# Editing a minibinder against a nuclear transport factor 2 family protein

The target is a nuclear transport factor 2 family protein from Bacteroidota.

Target sequence: ANFVNYFDALTDDSIFIGTDATENWTKPAFQAFAKPYFDKGKAWSFTSLERHIYFSTDKKMAWFDELLNTQMKICRGSGVLVFINGKWKIKHYVLSMTIPNDNVDDVIKIKAPIEDALISSLKK

Starting binder sequence: SRIERVRRRFESLKGILEGLLELAEAVDDEEEQAEVYIEIALVMAAFAQLKKYLKYLEENGTPEERREARRLRREIEEEERRRRQ

Predicted starting complex, target first:
């Protein structure tokens, strides 16, 4: 078993994007994350509800999207895999919360104070 | 406590990741292997969310929770350092 680097599953230039607009992590930031612990139960984990995987013609790249049952209700996970040296590796992953169309106006009102400030900061 | 739940969840995700990494090496079909790597990505996303919650407790918890959260964070960081070597 390989005990030394759990992040061999990621390419060196991989990016992980979290649900908050400020969350964009390079591999070194993600490696700070490094050590999972084991629990036999599923109540705490994300559960896949629906998944689609697509492959490039040469089978050297794949991309996917999925819907996840989480504590934040439905999230969408999506990303890119690359096939390197006989193994797939994760090149890109984005986790996003979804918003039902009927709730869009309410969500906009709730998040606006924080995100208007972030928008101003990013326009500098 | 909320910190004990966070610790158990980190322990759970580690075991799942280790199992998925072993499965990825055992699966011969390239398309099935890609699905295993998607599961690995999911576990890593769950780690991201759990780490955000730990930071929240460190900043917003009771005095006891803040102290315990800092201790757990340092334990995680020290273990990460050992694994990188």

Every structure and binding outcome here is computed rather than measured.

## 1. R9V

Should we expect R9V to leave binding intact, or change it? It changes predicted binding for the worse. In the binder's first helix, R9 rests against the target's W44, and with valine there the binder finds no reliable placement. Valine's poor fit to helices may contribute. The starting design remains the running best.

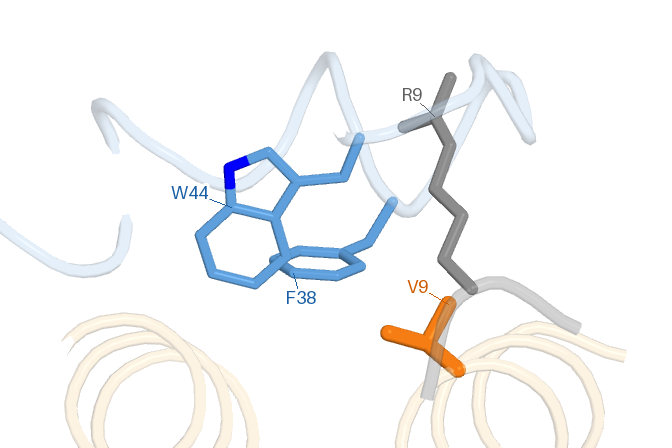
R9V near target F38 and W44, with the old side chain gray, the new one orange and target residues blue. In every panel, a dashed line is a polar contact in that particular model; some don't hold up in repeat predictions, and the text doesn't count them.

## 2. S12N/L21D

How does S12N/L21D compare with the running best in affinity? It is predicted to fall short. Binder S12, in a loop, lies against target W44, while L21 in helix 2 meets target Y6. The mutant's position is uncertain, and it is dropped. A charge beside that aromatic ring may be costly, though either edit could be responsible.

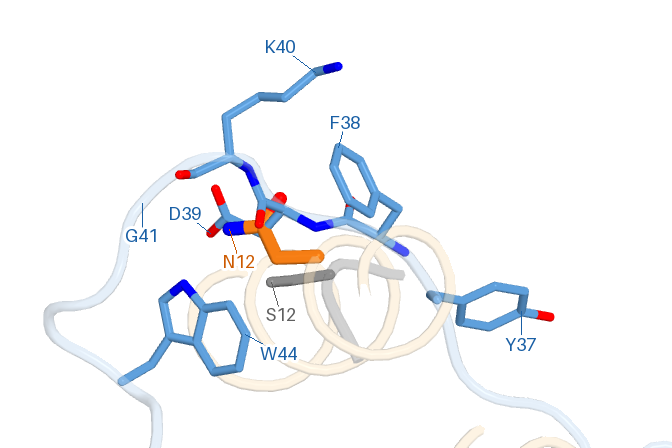
S12N laid onto the earlier design's pose, near target Y37, F38 and W44.

## 3. R9S/L21V

Is the effect of R9S/L21V on affinity positive, negative, or null? About null, as modelled, so neither edit is kept. Serine only grazes target A43 and W44, valine loses the contact with target Y6, and binder E18 stops hydrogen bonding to that tyrosine. Neither original side chain seems essential, so losing arginine alone probably does not explain R9V.

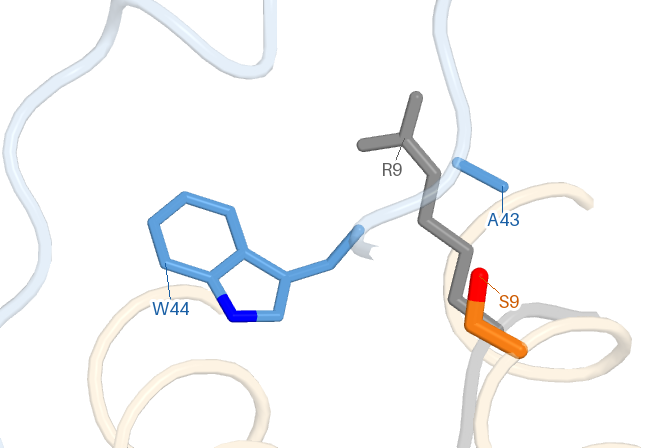
R9S beside target A43 and W44.

## 4. E11R/S12R

Is binding worse or better with E11R/S12R? Neither: the prediction is about the same. In this binder loop, E11 brushes target D39, whereas R11 has no lasting partner. Position 12 trades target W44 for A43. The binder shifts, gaining contact with target K89 but giving up some aromatic packing. The starting design stays.

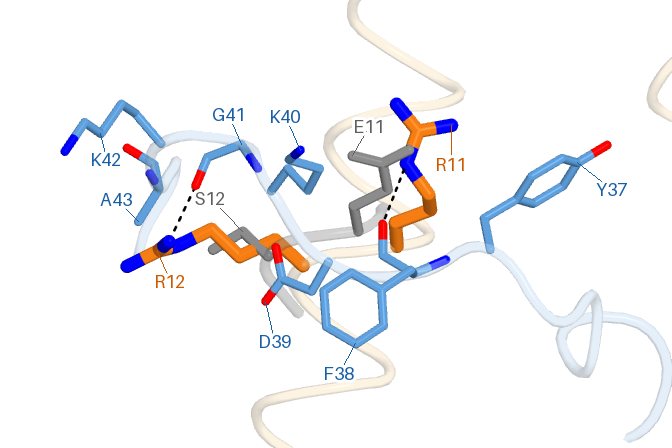
E11R and S12R along the target stretch from Y37 to A43.

## 5. L42R/A48F

Does L42R/A48F improve binding? Yes, it is predicted to. Both edits sit in binder helix 3. Arginine preserves leucine's packing against target F46 and L68 and adds a hydrogen bond to the F46 backbone, despite lying near the target's positively charged R51. Phenylalanine keeps alanine's contact with target W25 and exchanges F33 for F16 as the binder shifts.

The new hydrogen bond and the fuller aromatic packing could each help, but their effects cannot be separated. This mutant becomes the running best.

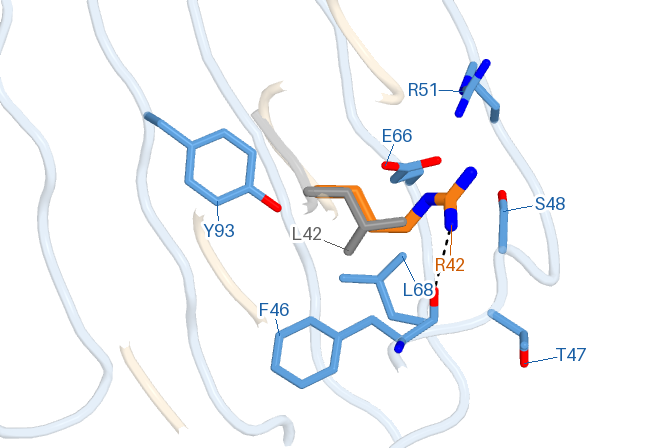
L42R among target F46, R51 and L68.

## 6. K14G/A41F

If K14G/A41F were made, would it lose grip on the target? Yes, its predicted grip loosens greatly. Binder K14 in helix 2 touches target Y6, and A41 in helix 3 nestles against target I90 and Y93. No dependable complex emerges, and the pair is discarded. Phenylalanine may overfill a spot suited to alanine, although the glycine's share is unknown.

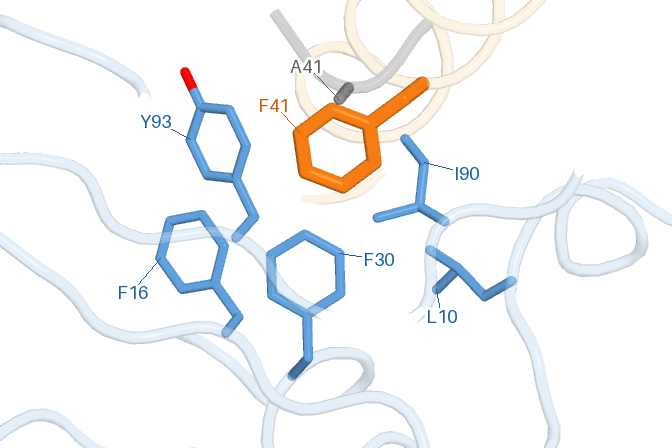
A41F facing target F16, I90 and Y93.

## 7. E80Y

Should E80Y leave binding intact, or change it? It leaves predicted binding essentially intact. In binder helix 5, E80 skims target Q31. Tyrosine hydrogen bonds to that residue and lies against both it and target A32, while binder Q49 loses touch with target W44. The added contacts bring no clear benefit, and the edit is not kept.

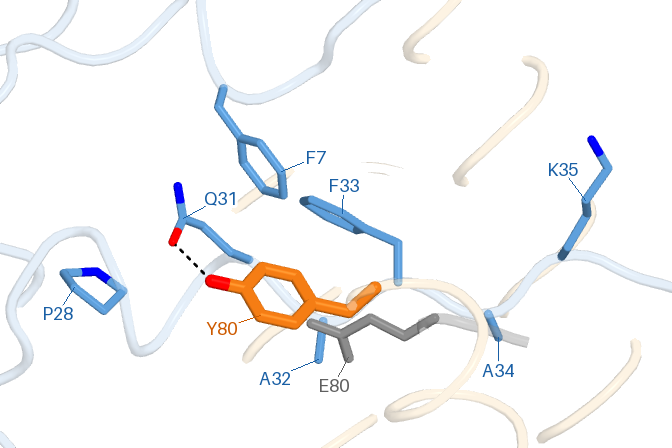
E80Y beside target Q31 and A32.

## 8. A34F/R83Y

How does A34F/R83Y measure up to the running best? Its computed affinity falls far short. Binder A34 in helix 3 tucks against target F55 and W88, and R83 in helix 5 meets target F3. The mutant cannot be placed with confidence and is set aside. Crowding at position 34 is plausible, but the tyrosine could also matter.

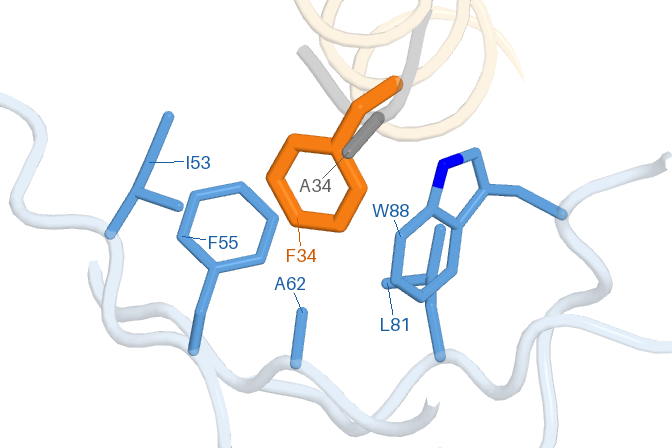
A34F next to target F55, L81 and W88.

## 9. R8K/F48Y

Is the effect of R8K/F48Y positive, negative, or null? Roughly null for predicted affinity. In binder helix 1, R8 hardly reaches target D39, and lysine makes no lasting contact. Tyrosine at 48 retains target F16 and W25 and adds P28, suggesting that either aromatic ring suits this site. The running best keeps R8 and F48.

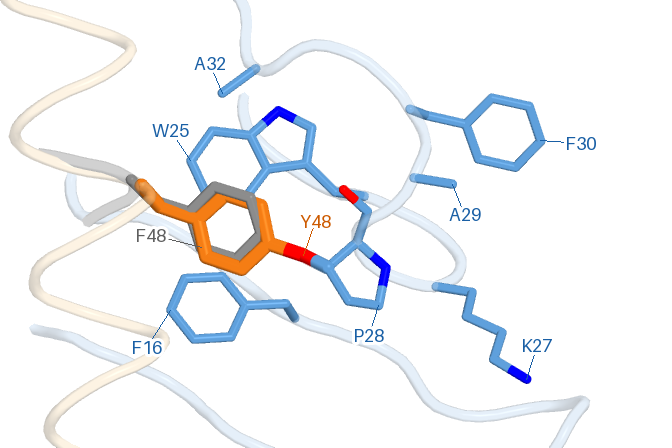
F48Y among target F16, W25 and P28.

## 10. I38D/Q49T

Is binding worse or better with I38D/Q49T? Far worse, by prediction. Binder I38 in helix 3 covers R51, I53 and F64 on the target's strands, while Q49, in the following loop, reaches target W44, F46, M72 and L95. The mutant has no convincing bound arrangement and is dropped. Burying aspartate on a largely hydrophobic patch is a likely cost, though it is not tested alone.

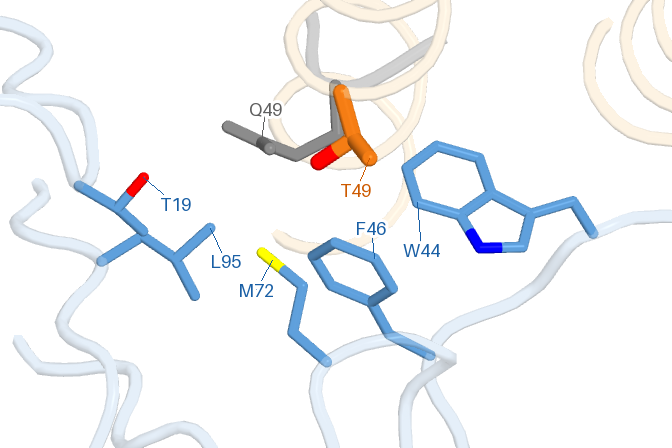
Q49T laid onto the earlier design's pose, near target W44, F46, M72 and L95.

## 11. F47M/K52P

Does F47M/K52P improve binding? No, it makes predicted binding worse. Binder F47 in helix 3 only brushes target F30 and F33, but K52 in helix 4 hydrogen bonds to target T19 and forms a salt bridge with E23. Proline cannot supply those interactions and may disturb the helix, though the mutant's placement is too uncertain to tell. Neither edit is kept.

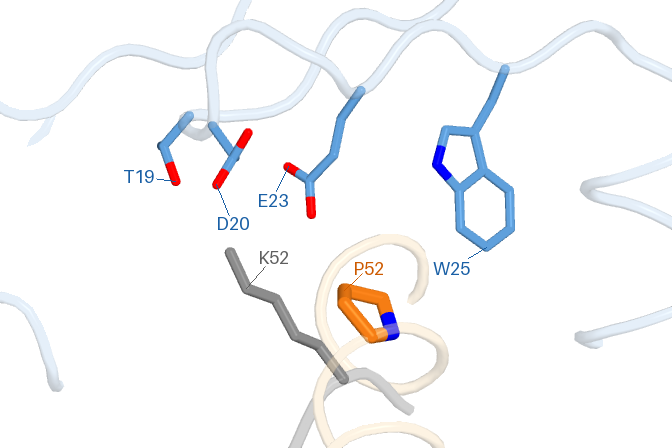
K52P near target T19 and E23.

## 12. K14G/Q49D

Would K14G/Q49D lose grip on the target? No, its predicted grip tightens greatly. Glycine gives up target Y6 and forms a backbone-to-backbone hydrogen bond with target F38. Aspartate keeps target W44, leaves F46, M72 and L95, and hydrogen bonds to Q71. The binder shifts, bringing its L13 against target Y37 and F38 and its R7 into a hydrogen bond with target S45.

Glycine may let the backbone approach more closely. Yet it also appeared in the much poorer K14G/A41F, so the credit belongs to the pair, which is carried forward in the new running best.

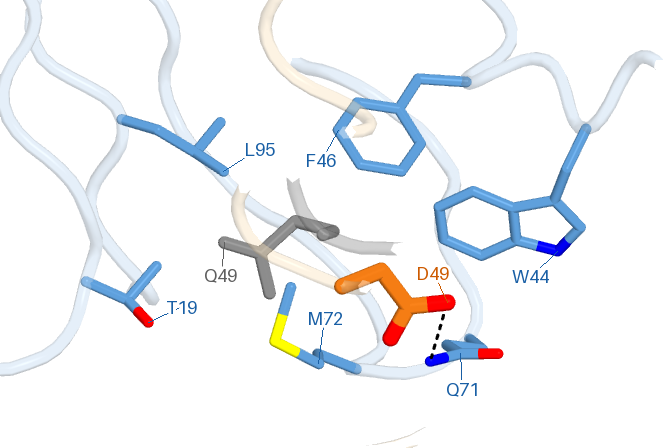
Q49D near target T19, W44 and Q71.

## 13. Y37D/M44A

Should we expect Y37D/M44A to preserve binding, or change it? It changes modelled binding, much for the worse. In helix 3, the binder's Y37 spans target A9, L81 and W88 through I90, and hydrogen bonds to the W88 backbone. Binder M44 sits among target residues including Y6, L10, F30 and F38. Shortening both probably strips away central hydrophobic packing. No trustworthy complex results, and the running best stands.

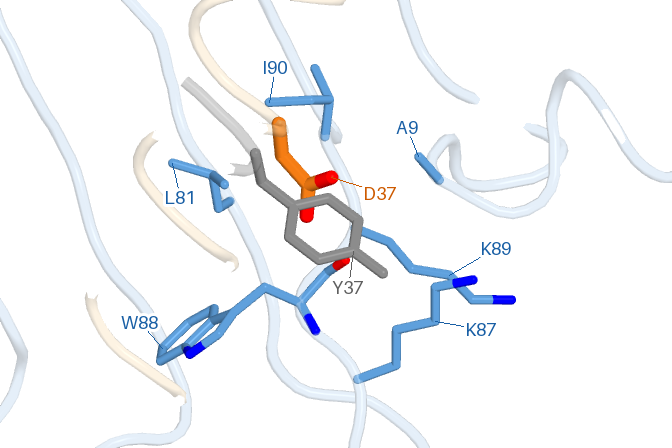
Binder edit Y37D facing target A9, L81, W88 and I90.

## 14. F47Y/E79L

How does F47Y/E79L compare with the running best? It falls far short in predicted affinity and is discarded. Binder F47 by now touches target W25, F30, F33, A34 and F38, of which tyrosine retains only F30. In helix 5, leucine at 79 keeps target F33 but loses W25. The binder shifts, and its R7 parts from target S45. The added hydroxyl may suit this hydrophobic site poorly, though E79L could share the blame.

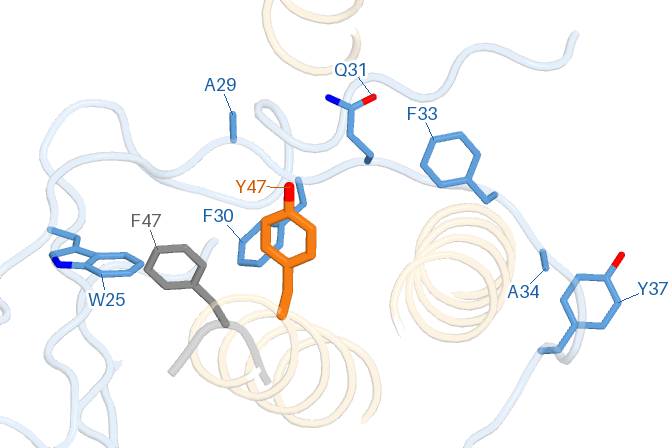
F47Y among target W25, F30, F33 and A34.

## 15. Q33D/I38M

Is the effect of Q33D/I38M on affinity positive, negative, or null? Close to null, as computed. In binder helix 3, aspartate still touches target W88 but loses glutamine's hydrogen bond to its backbone and the contact with K87. Methionine keeps target R51 and F64 and swaps I53 for E66. Set beside I38D/Q49T, this suggests that position 38 tolerates a new shape if it stays hydrophobic. The running best is unchanged.

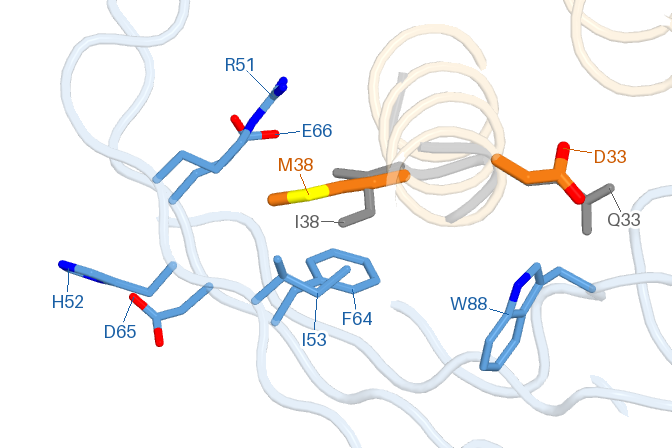
I38M and Q33D with target R51, F64, E66 and W88.

## 16. A46P

Is binding worse or better with A46P? Better, according to the prediction. Near the end of binder helix 3, alanine only skims target Y37, W44 and F46, whereas proline settles against W44 and F46. Binder F47 gains target Y37, and the backbone of binder F48 hydrogen bonds to target G18 and W25, although binder L13 and M44 lose some contacts.

Proline often disrupts helices, but here its ring may fit the aromatic surface while reshaping the helix end. The edit is kept.

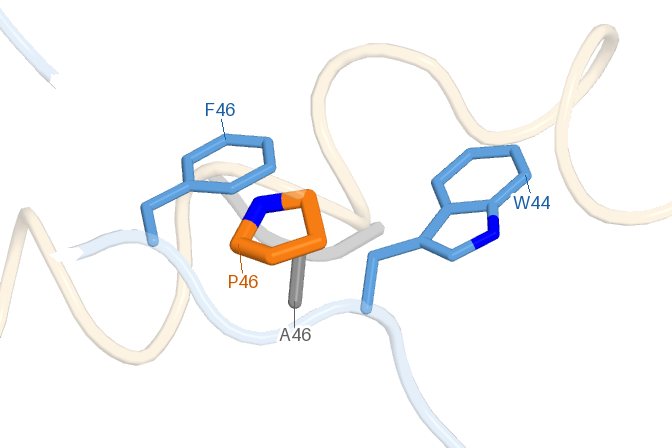
A46P beside target W44 and F46.

## What this target wants from a binder

The best design overall carries K14G/L42R/A46P/A48F/Q49D. Its interface is confidently modelled, and it is predicted to bind far better than the start.

Final binder sequence: SRIERVRRRFESLGGILEGLLELAEAVDDEEEQAEVYIEIARVMAPFFDLKKYLKYLEENGTPEERREARRLRREIEEEERRRRQ

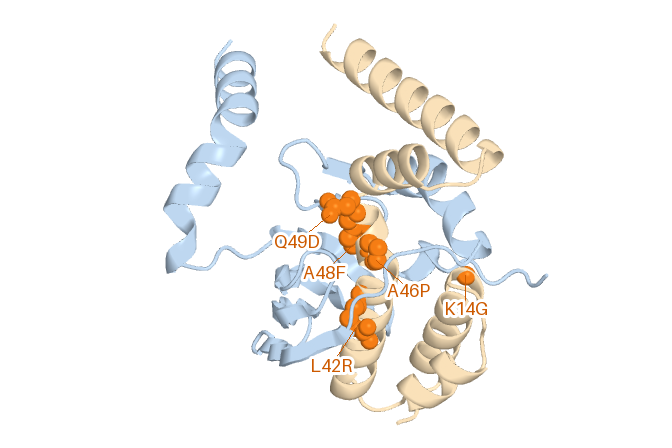
The final complex, with the target pale blue, the binder pale orange and side chains that differ from the start as orange spheres.

The predictions favor an interface built on binder helix 3, with large, mostly hydrophobic side chains at 37, 38, 44 and 47, and small ones at 34 and 41. Around this core, binder E25, E31, E35 and E39 form salt bridges with target K87, K59 and R51.

They also favor proline at binder position 46, against target W44 and F46, the only gain traced to a single edit. The others come in pairs. Arginine at 42, reaching the target's F46 backbone, accompanies an aromatic ring at 48 beside target F16. Glycine at 14, bonded to the target's F38 backbone, accompanies aspartate at 49, which ends up hydrogen bonding to target T19.

On the binder, the predictions argue against valine at 9. Less certainly, because these edits came with partners, they disfavor bulk at 34 or 41, aspartate at 21, 37 or 38, alanine at 44, tyrosine or methionine at 47, and proline at 52.